Designing a helical minibinder for a Streptomyces ferredoxin

How does a small helical protein grip a surface made largely of loops? This site on a Streptomyces ferredoxin mixes acidic side chains, small polar residues and exposed hydrophobic groups, and a binder must make up for the water it displaces from the polar ones. All structures and binding effects described here are inferred by computation, not observed in experiments.

The target sequence is: MSAAGTPTAREETGGGSRDGDWEVSVDRLSCTGTGMCVHAAPAFFGLVGGRSQALGSPVEPDETVLDAAENCPLEAIRVTERATGRVLAPEEF

The starting binder, 86 residues long, is: PSKMEIFREYALEFEEVVLFLEENPGVPQEDIRRAFYRVARAMQKELGASDALRNEALDIIKKEDTPAAMAEETIKLFRDWVKANQ

Modelled complex:
């Protein structure tokens, strides 16, 4: 007799995505490789092959993630609110 | 960290941006200026300096024509500020 309580991955990830509110992406070709992002937000970024990479996305809102994106000289990091598609960082120049 | 230590870390960042741009010569001039402004703004905030210092840095960045000059003159501005405000 099959149990009716088999959990689904959809419920855990909300519509097939993880539960975080913010998408984080990195354009590795624009990264200077100095590690400022890792210093600012070590839980969210690592250096892979000398370039920044998000350790996971989406994430729960965190100010250090915004700081990392704002501090990146070539704007390699982009933070987007999932619900609206609004770019939260970096701010337009 | 002390203001001088903060300055030294950001001076290195300015230098790394110059090196990146020398290796990537197709970056548009406006993006070059924006890159240096972002480093200057980050440094100004971490130093606890007023927006006036950041605006002086922006004036330098807009005025200079080459990445090396943008970096050199902005580094000088911040070095002078740190010496005056230690």
């Amino acid at each position: 007799m099959s149990a009716a309580g088999t959990p689904t991955a959809r419920e855990e990830t909300g519509g097939g995505s993880r539960d975080g509110d913010w998408e984080v992406s990195v354009d590795r070709l624009s990264c200077t490789g100095t590690g400022m992002c890792v210093h600012a937000a070590p839980a969210f970024f690592g250096l892979v092959g000398g370039r920044s990479q998000a350790l996971g996305s989406p994430v729960e809102p965190d100010e250090t993630v915004l700081d990392a994106a704002e501090n990146c000289p070539l704007e390699a990091i982009r933070v987007t609110e999932r619900a609206t598609g609004r770019v939260l960082a970096p701010e337009e120049f | 960290p002390s203001k001088m230590e903060i300055f030294r870390e950001y001076a290195l960042e300015f230098e790394e941006v110059v090196l990146f741009l020398e290796e990537n010569p197709g970056v548009p001039q406006e993006d070059i200026r924006r890159a240096f402004y972002r480093v200057a703004r980050a440094m100004q905030k971490e130093l606890g300096a007023s927006d006036a210092l950041r605006n002086e840095a922006l004036d330098i960045i807009k005025k200079e024509d080459t990445p090396a000059a943008m970096a050199e003159e902005t580094i000088k501005l911040f070095r002078d500020w740190v010496k005056a405000n230690q």

Each design makes one mutation in the current lead, the best binder so far, and is compared with it. Residues belong to the binder unless identified as the target's.

Is R41I, in helix 2, going to make the starting design bind worse?

Result: Yes, it is predicted to bind far worse. R41 forms a salt bridge with target E70, which isoleucine cannot do. That loss may be the cause, but the variant cannot be placed reliably on the target, so its contacts are unknown.

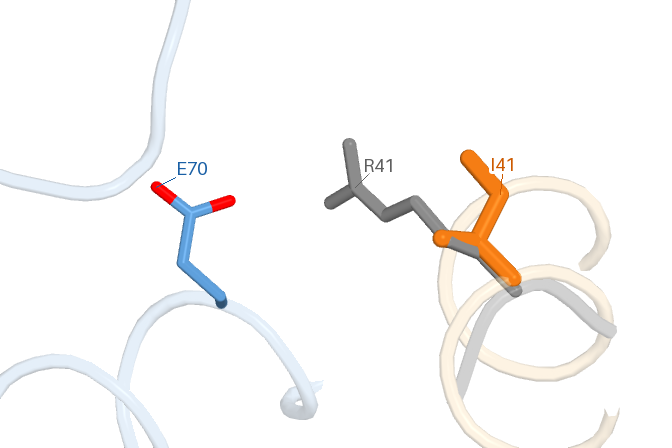
R41I is overlaid on the earlier design's pose near target E70, with the old side chain gray, the new one orange and the target residue blue. These views use one predicted model apiece and draw its polar contacts as dashes; the text follows the consensus of the predictions, so the two can differ.

Does the binder gain or lose affinity with E9F, in helix 1?

Result: It gains a great deal of predicted affinity. The glutamate has no lasting contact, whereas phenylalanine lies against target G35, M36 and H39, probably shielding that patch from water. This design becomes the current lead.

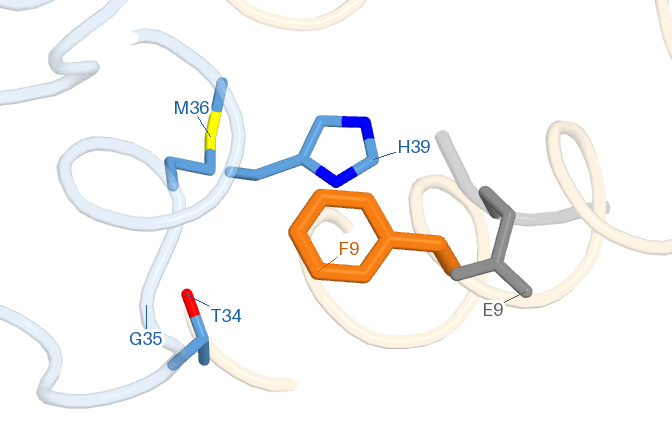
E9F is shown with target T34, G35, M36 and H39.

Does R34S, in helix 2, make a poorer binder?

Result: Yes, a poorer one by prediction. Both side chains touch target F93, so these contacts do not explain the loss. Length or positive charge may matter near this acidic region.

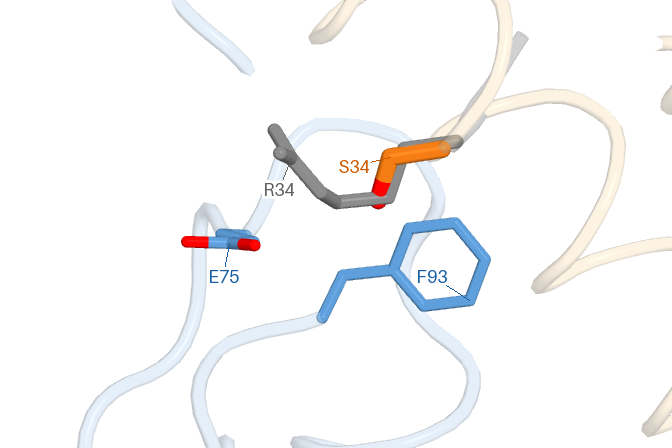
R34S is shown with target E75 and F93.

What would you expect F9L to do to binding strength?

Result: It is expected to weaken binding. Leucine still touches target H39 but loses target G35 and M36. It is hydrophobic too, but apparently too small to span the patch.

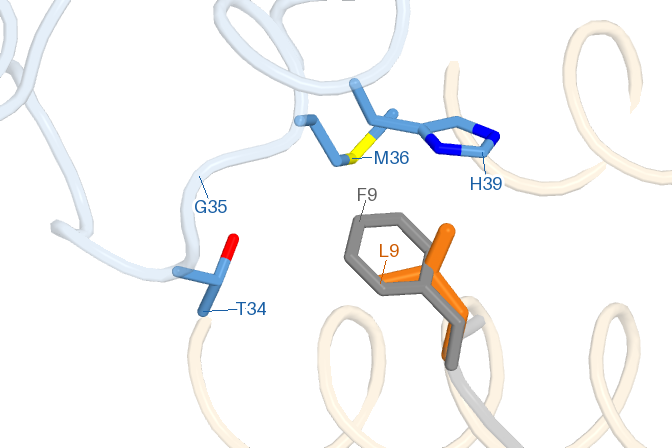
F9L appears beside target T34, G35, M36 and H39.

Is the design with F20Y, in helix 1, a tighter or a looser binder?

Result: Neither; modelled affinity is about the same. Tyrosine keeps the contact with target L74 and loses the one with target S30, which seems to matter little. The current lead keeps F20.

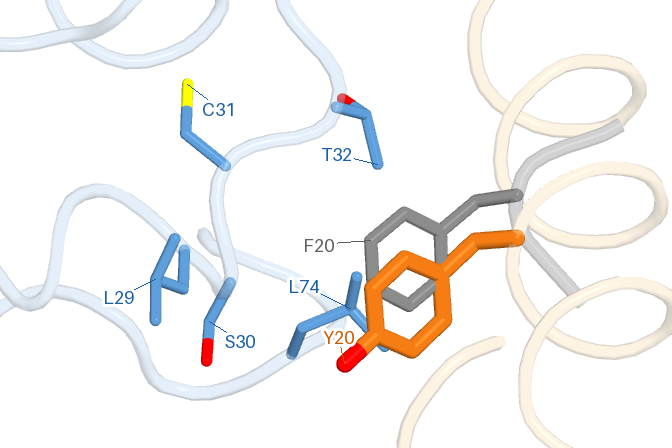
F20Y is shown with target L29, S30, C31, T32 and L74.

What does L58Y, in helix 3, do to the interaction?

Result: It tightens the predicted interaction. Leucine makes no consistent contact, while the longer tyrosine reaches target F93, plausibly adding aromatic packing. The current lead now carries E9F and L58Y.

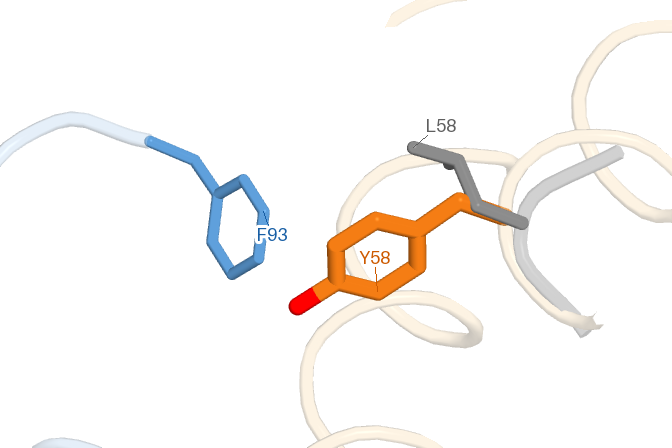
L58Y is shown with target F93.

Is the Y58M design going to bind worse?

Result: Yes, it is computed to bind worse. Methionine, like leucine before it, fails to stay in contact with target F93. A long, rigid ring seems better at bridging this gap.

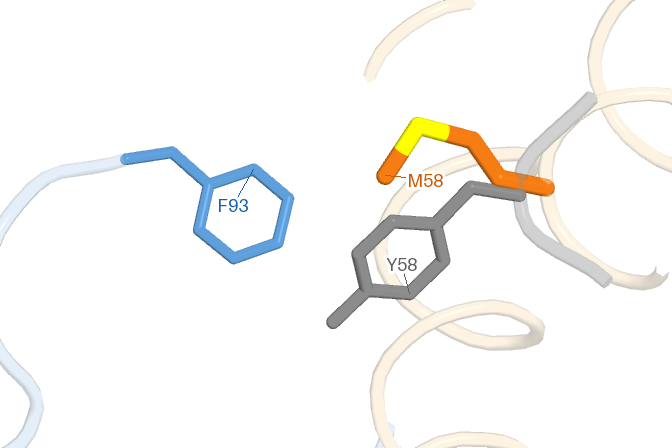
Y58M appears beside target F93.

Is affinity gained or lost with R38H, in helix 2?

Result: Much of the predicted affinity is lost. R38 forms salt bridges with target E70 and E75, hydrogen bonds to the backbone of target E70 and E91, and rests against target P73, E75 and F93. Histidine keeps much of the packing and still hydrogen bonds to target E75 and the backbone of target E70. However, both salt bridges and the bond to target E91 disappear, and Y58 parts from target F93. Histidine is shorter and mostly neutral, which likely explains the drop.

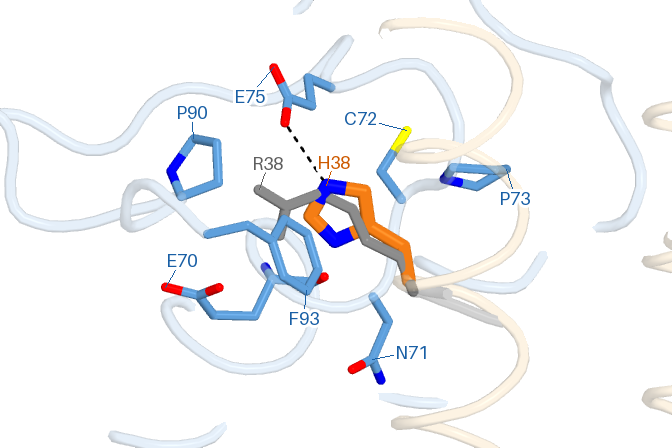
R38H is shown with target E70, C72, P73, E75 and F93.

Does F9E, which restores the starting residue, give a poorer binder than the current lead?

Result: Yes, a far poorer one in the model. Packing against target M36 and H39 vanishes, and glutamate offers no stable contact in return. The ring evidently still matters with Y58 present.

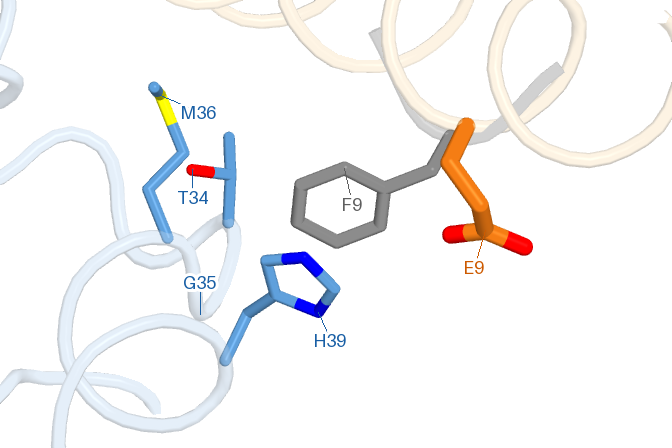
F9E is shown with target T34, G35, M36 and H39.

What, if anything, should Y10M in helix 1 do to binding?

Result: It is predicted to weaken binding greatly. Tyrosine sits against target M36, which the new methionine only grazes, and E46 loses its hydrogen bond and packing with target H39. The ring may therefore support neighbouring contacts as well as its own.

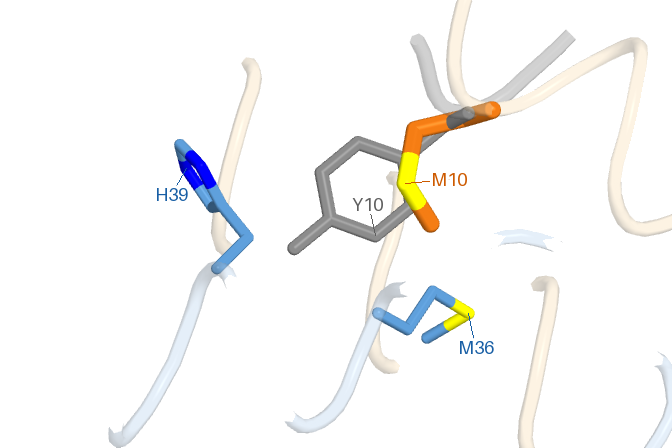
Y10M appears beside target M36 and H39.

Does R38V make a tighter or a looser binder?

Result: A far looser one, by prediction. Valine touches target N71, P73 and F93 but makes none of arginine's salt bridges or hydrogen bonds. Packing alone appears insufficient here.

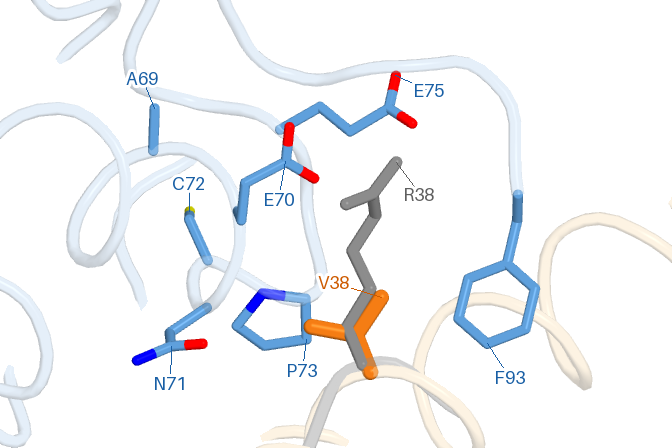
R38V is shown with target E70, N71, P73, E75 and F93.

What happens to the interaction with R38N?

Result: The modelled interaction loosens sharply. Asparagine replaces arginine's network with a hydrogen bond to the backbone of target C72. Y10 also loses target M36, and R41 loses its salt bridge to target E70 and its contact with target F93. A short, neutral side chain here seems to unsettle the wider interface.

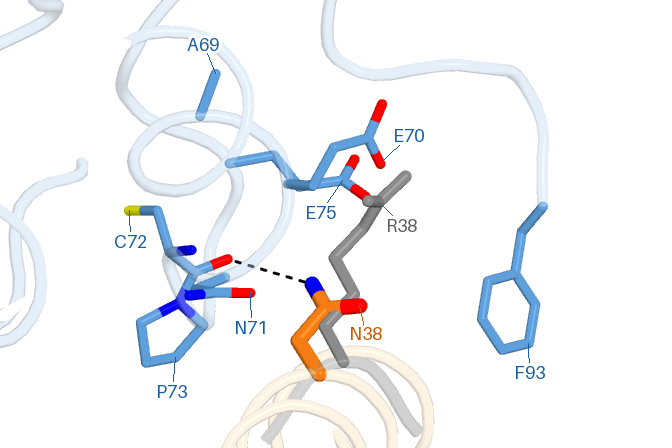
R38N appears among target E70, C72, P73, E75 and F93.

Will the R34K design bind worse?

Result: No, it is expected to bind about equally. In the current lead's model, R34 touches target F93 and also forms a salt bridge with target E75. Lysine keeps only the packing, so that bridge looks dispensable. Given the serine result, a long, positive side chain may be enough. R34 stays.

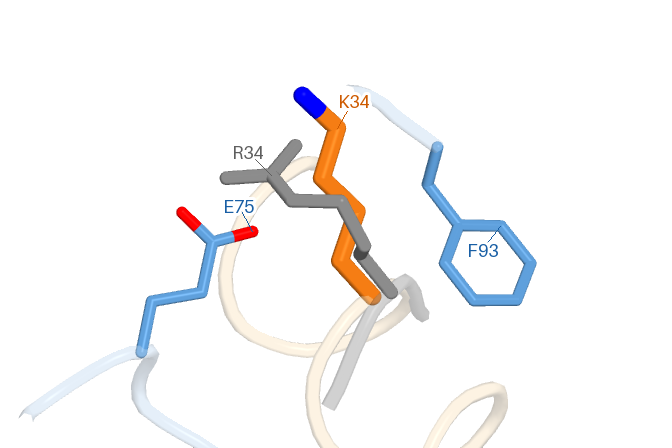
R34K is shown with target E75 and F93.

Does the binder gain or lose affinity with R38K?

Result: It loses predicted affinity heavily. Lysine keeps the salt bridge to target E75 and the backbone bond to target E70, but loses the bridge to target E70 and the bond to target E91. Y37 and R41 leave target F93, and R41 loses its own salt bridge. Charge alone seems inadequate, probably because arginine's flat guanidinium group can engage more partners at once.

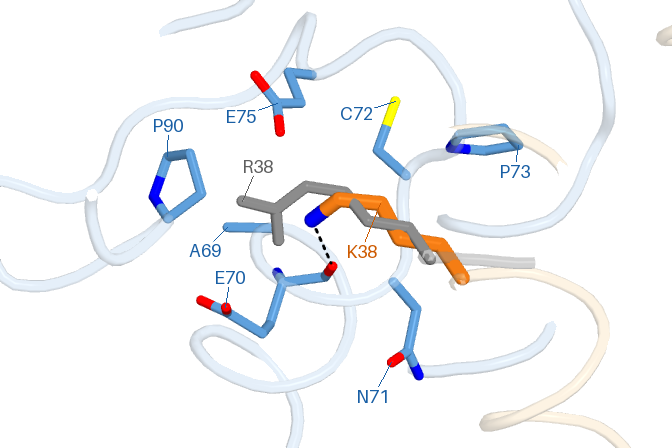
R38K is shown with target E70, N71, P73 and E75.

Is the design with E13A, in helix 1, a poorer binder?

Result: No, it is predicted to be better. Alanine gives up hydrogen bonds to target T32 and T34 but still nestles against target T34 and M36. Meanwhile F20 gains contact with target C31, A35 with target L74, and V39 with target M36. The small residue may let the helices settle closer while avoiding the cost of partly burying a charge. E13A joins the current lead.

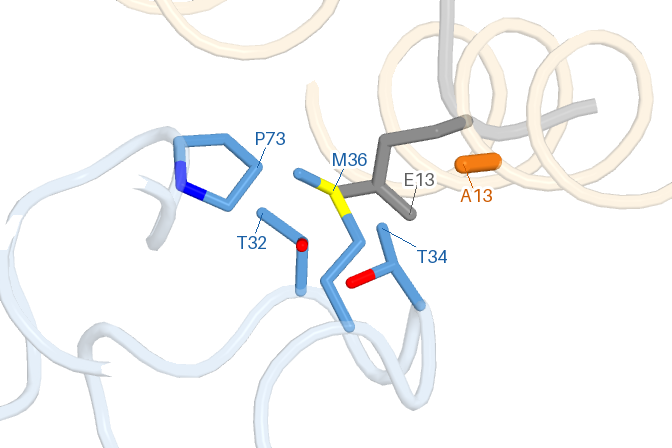
E13A appears beside target T32, T34, M36 and P73.

How would you expect E46Q, in helix 2, to affect binding?

Result: It weakens computed binding. Glutamate lies against target H39 and hydrogen bonds to it, whereas glutamine hardly makes contact. Since the two are similar in size, the carboxylate is probably the better partner for this histidine.

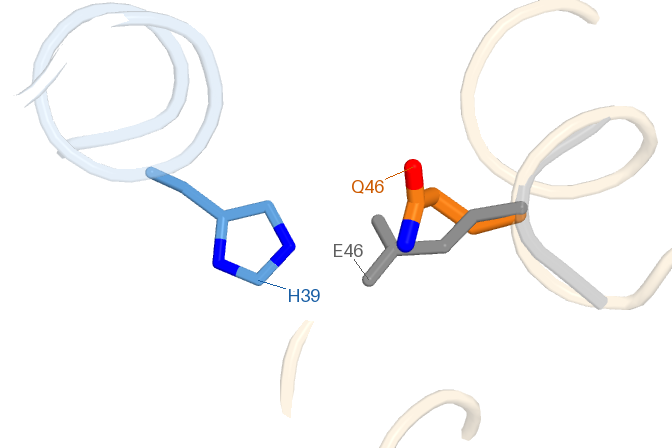
E46Q is shown with target H39.

Is binding tighter or looser with E16M, in helix 1?

Result: Neither; predicted affinity roughly matches the current lead. Methionine keeps the contact with target T34 and adds target G33, but F20 loses target C31 and A35 loses target L74. These changes may cancel out, and E16 stays.

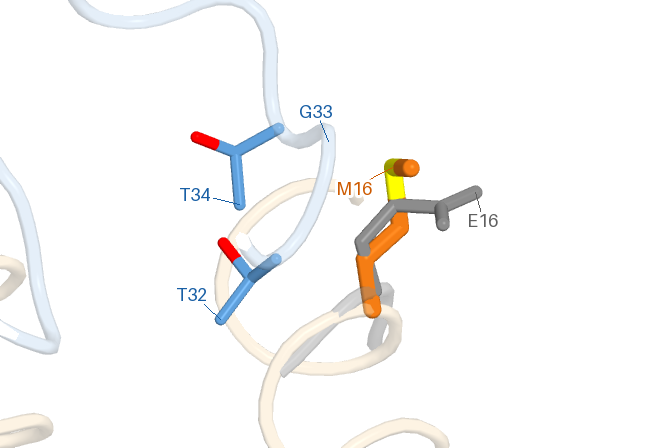
E16M is shown with target T32, G33 and T34.

The best design overall carries E9F, E13A and L58Y, and is predicted to bind far better than the start. Its sequence is: PSKMEIFRFYALAFEEVVLFLEENPGVPQEDIRRAFYRVARAMQKELGASDALRNEAYDIIKKEDTPAAMAEETIKLFRDWVKANQ

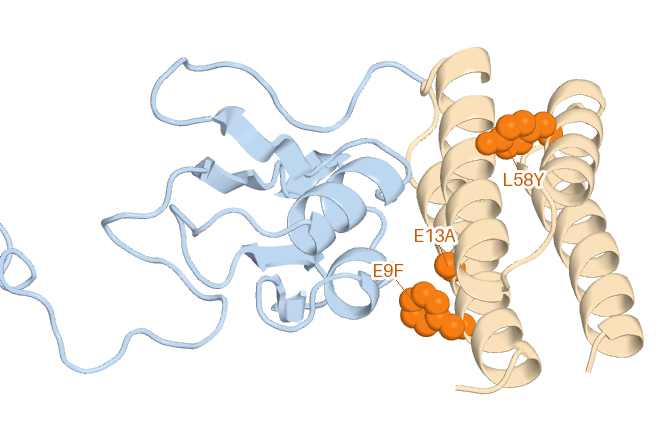
The whole final complex shows the target in pale blue and the binder in pale orange, with side chains that differ from the start as orange spheres.

So what does this target want from a binder? At the acidic patch around target E70 and E75, the predictions favor arginine at binder positions 38 and 41. Every replacement tried at 38 is very costly, even lysine, as is isoleucine at 41. Position 34 accepts arginine or lysine but fares worse with serine.

They also favor aromatic rings: F9 and Y10 against target M36, Y58 against target F93, and phenylalanine or tyrosine at 20 against target L74. Alanine is preferred to glutamate at 13, and glutamate to glutamine at 46, opposite target H39. Position 16 tolerates glutamate or methionine. V17, A35 and V39 surround target P73 in the model, though no mutation tests them. The changes to avoid are those that break the arginine network, remove the charge at 46, or trade the rings at 9, 10 and 58 for nonaromatic side chains.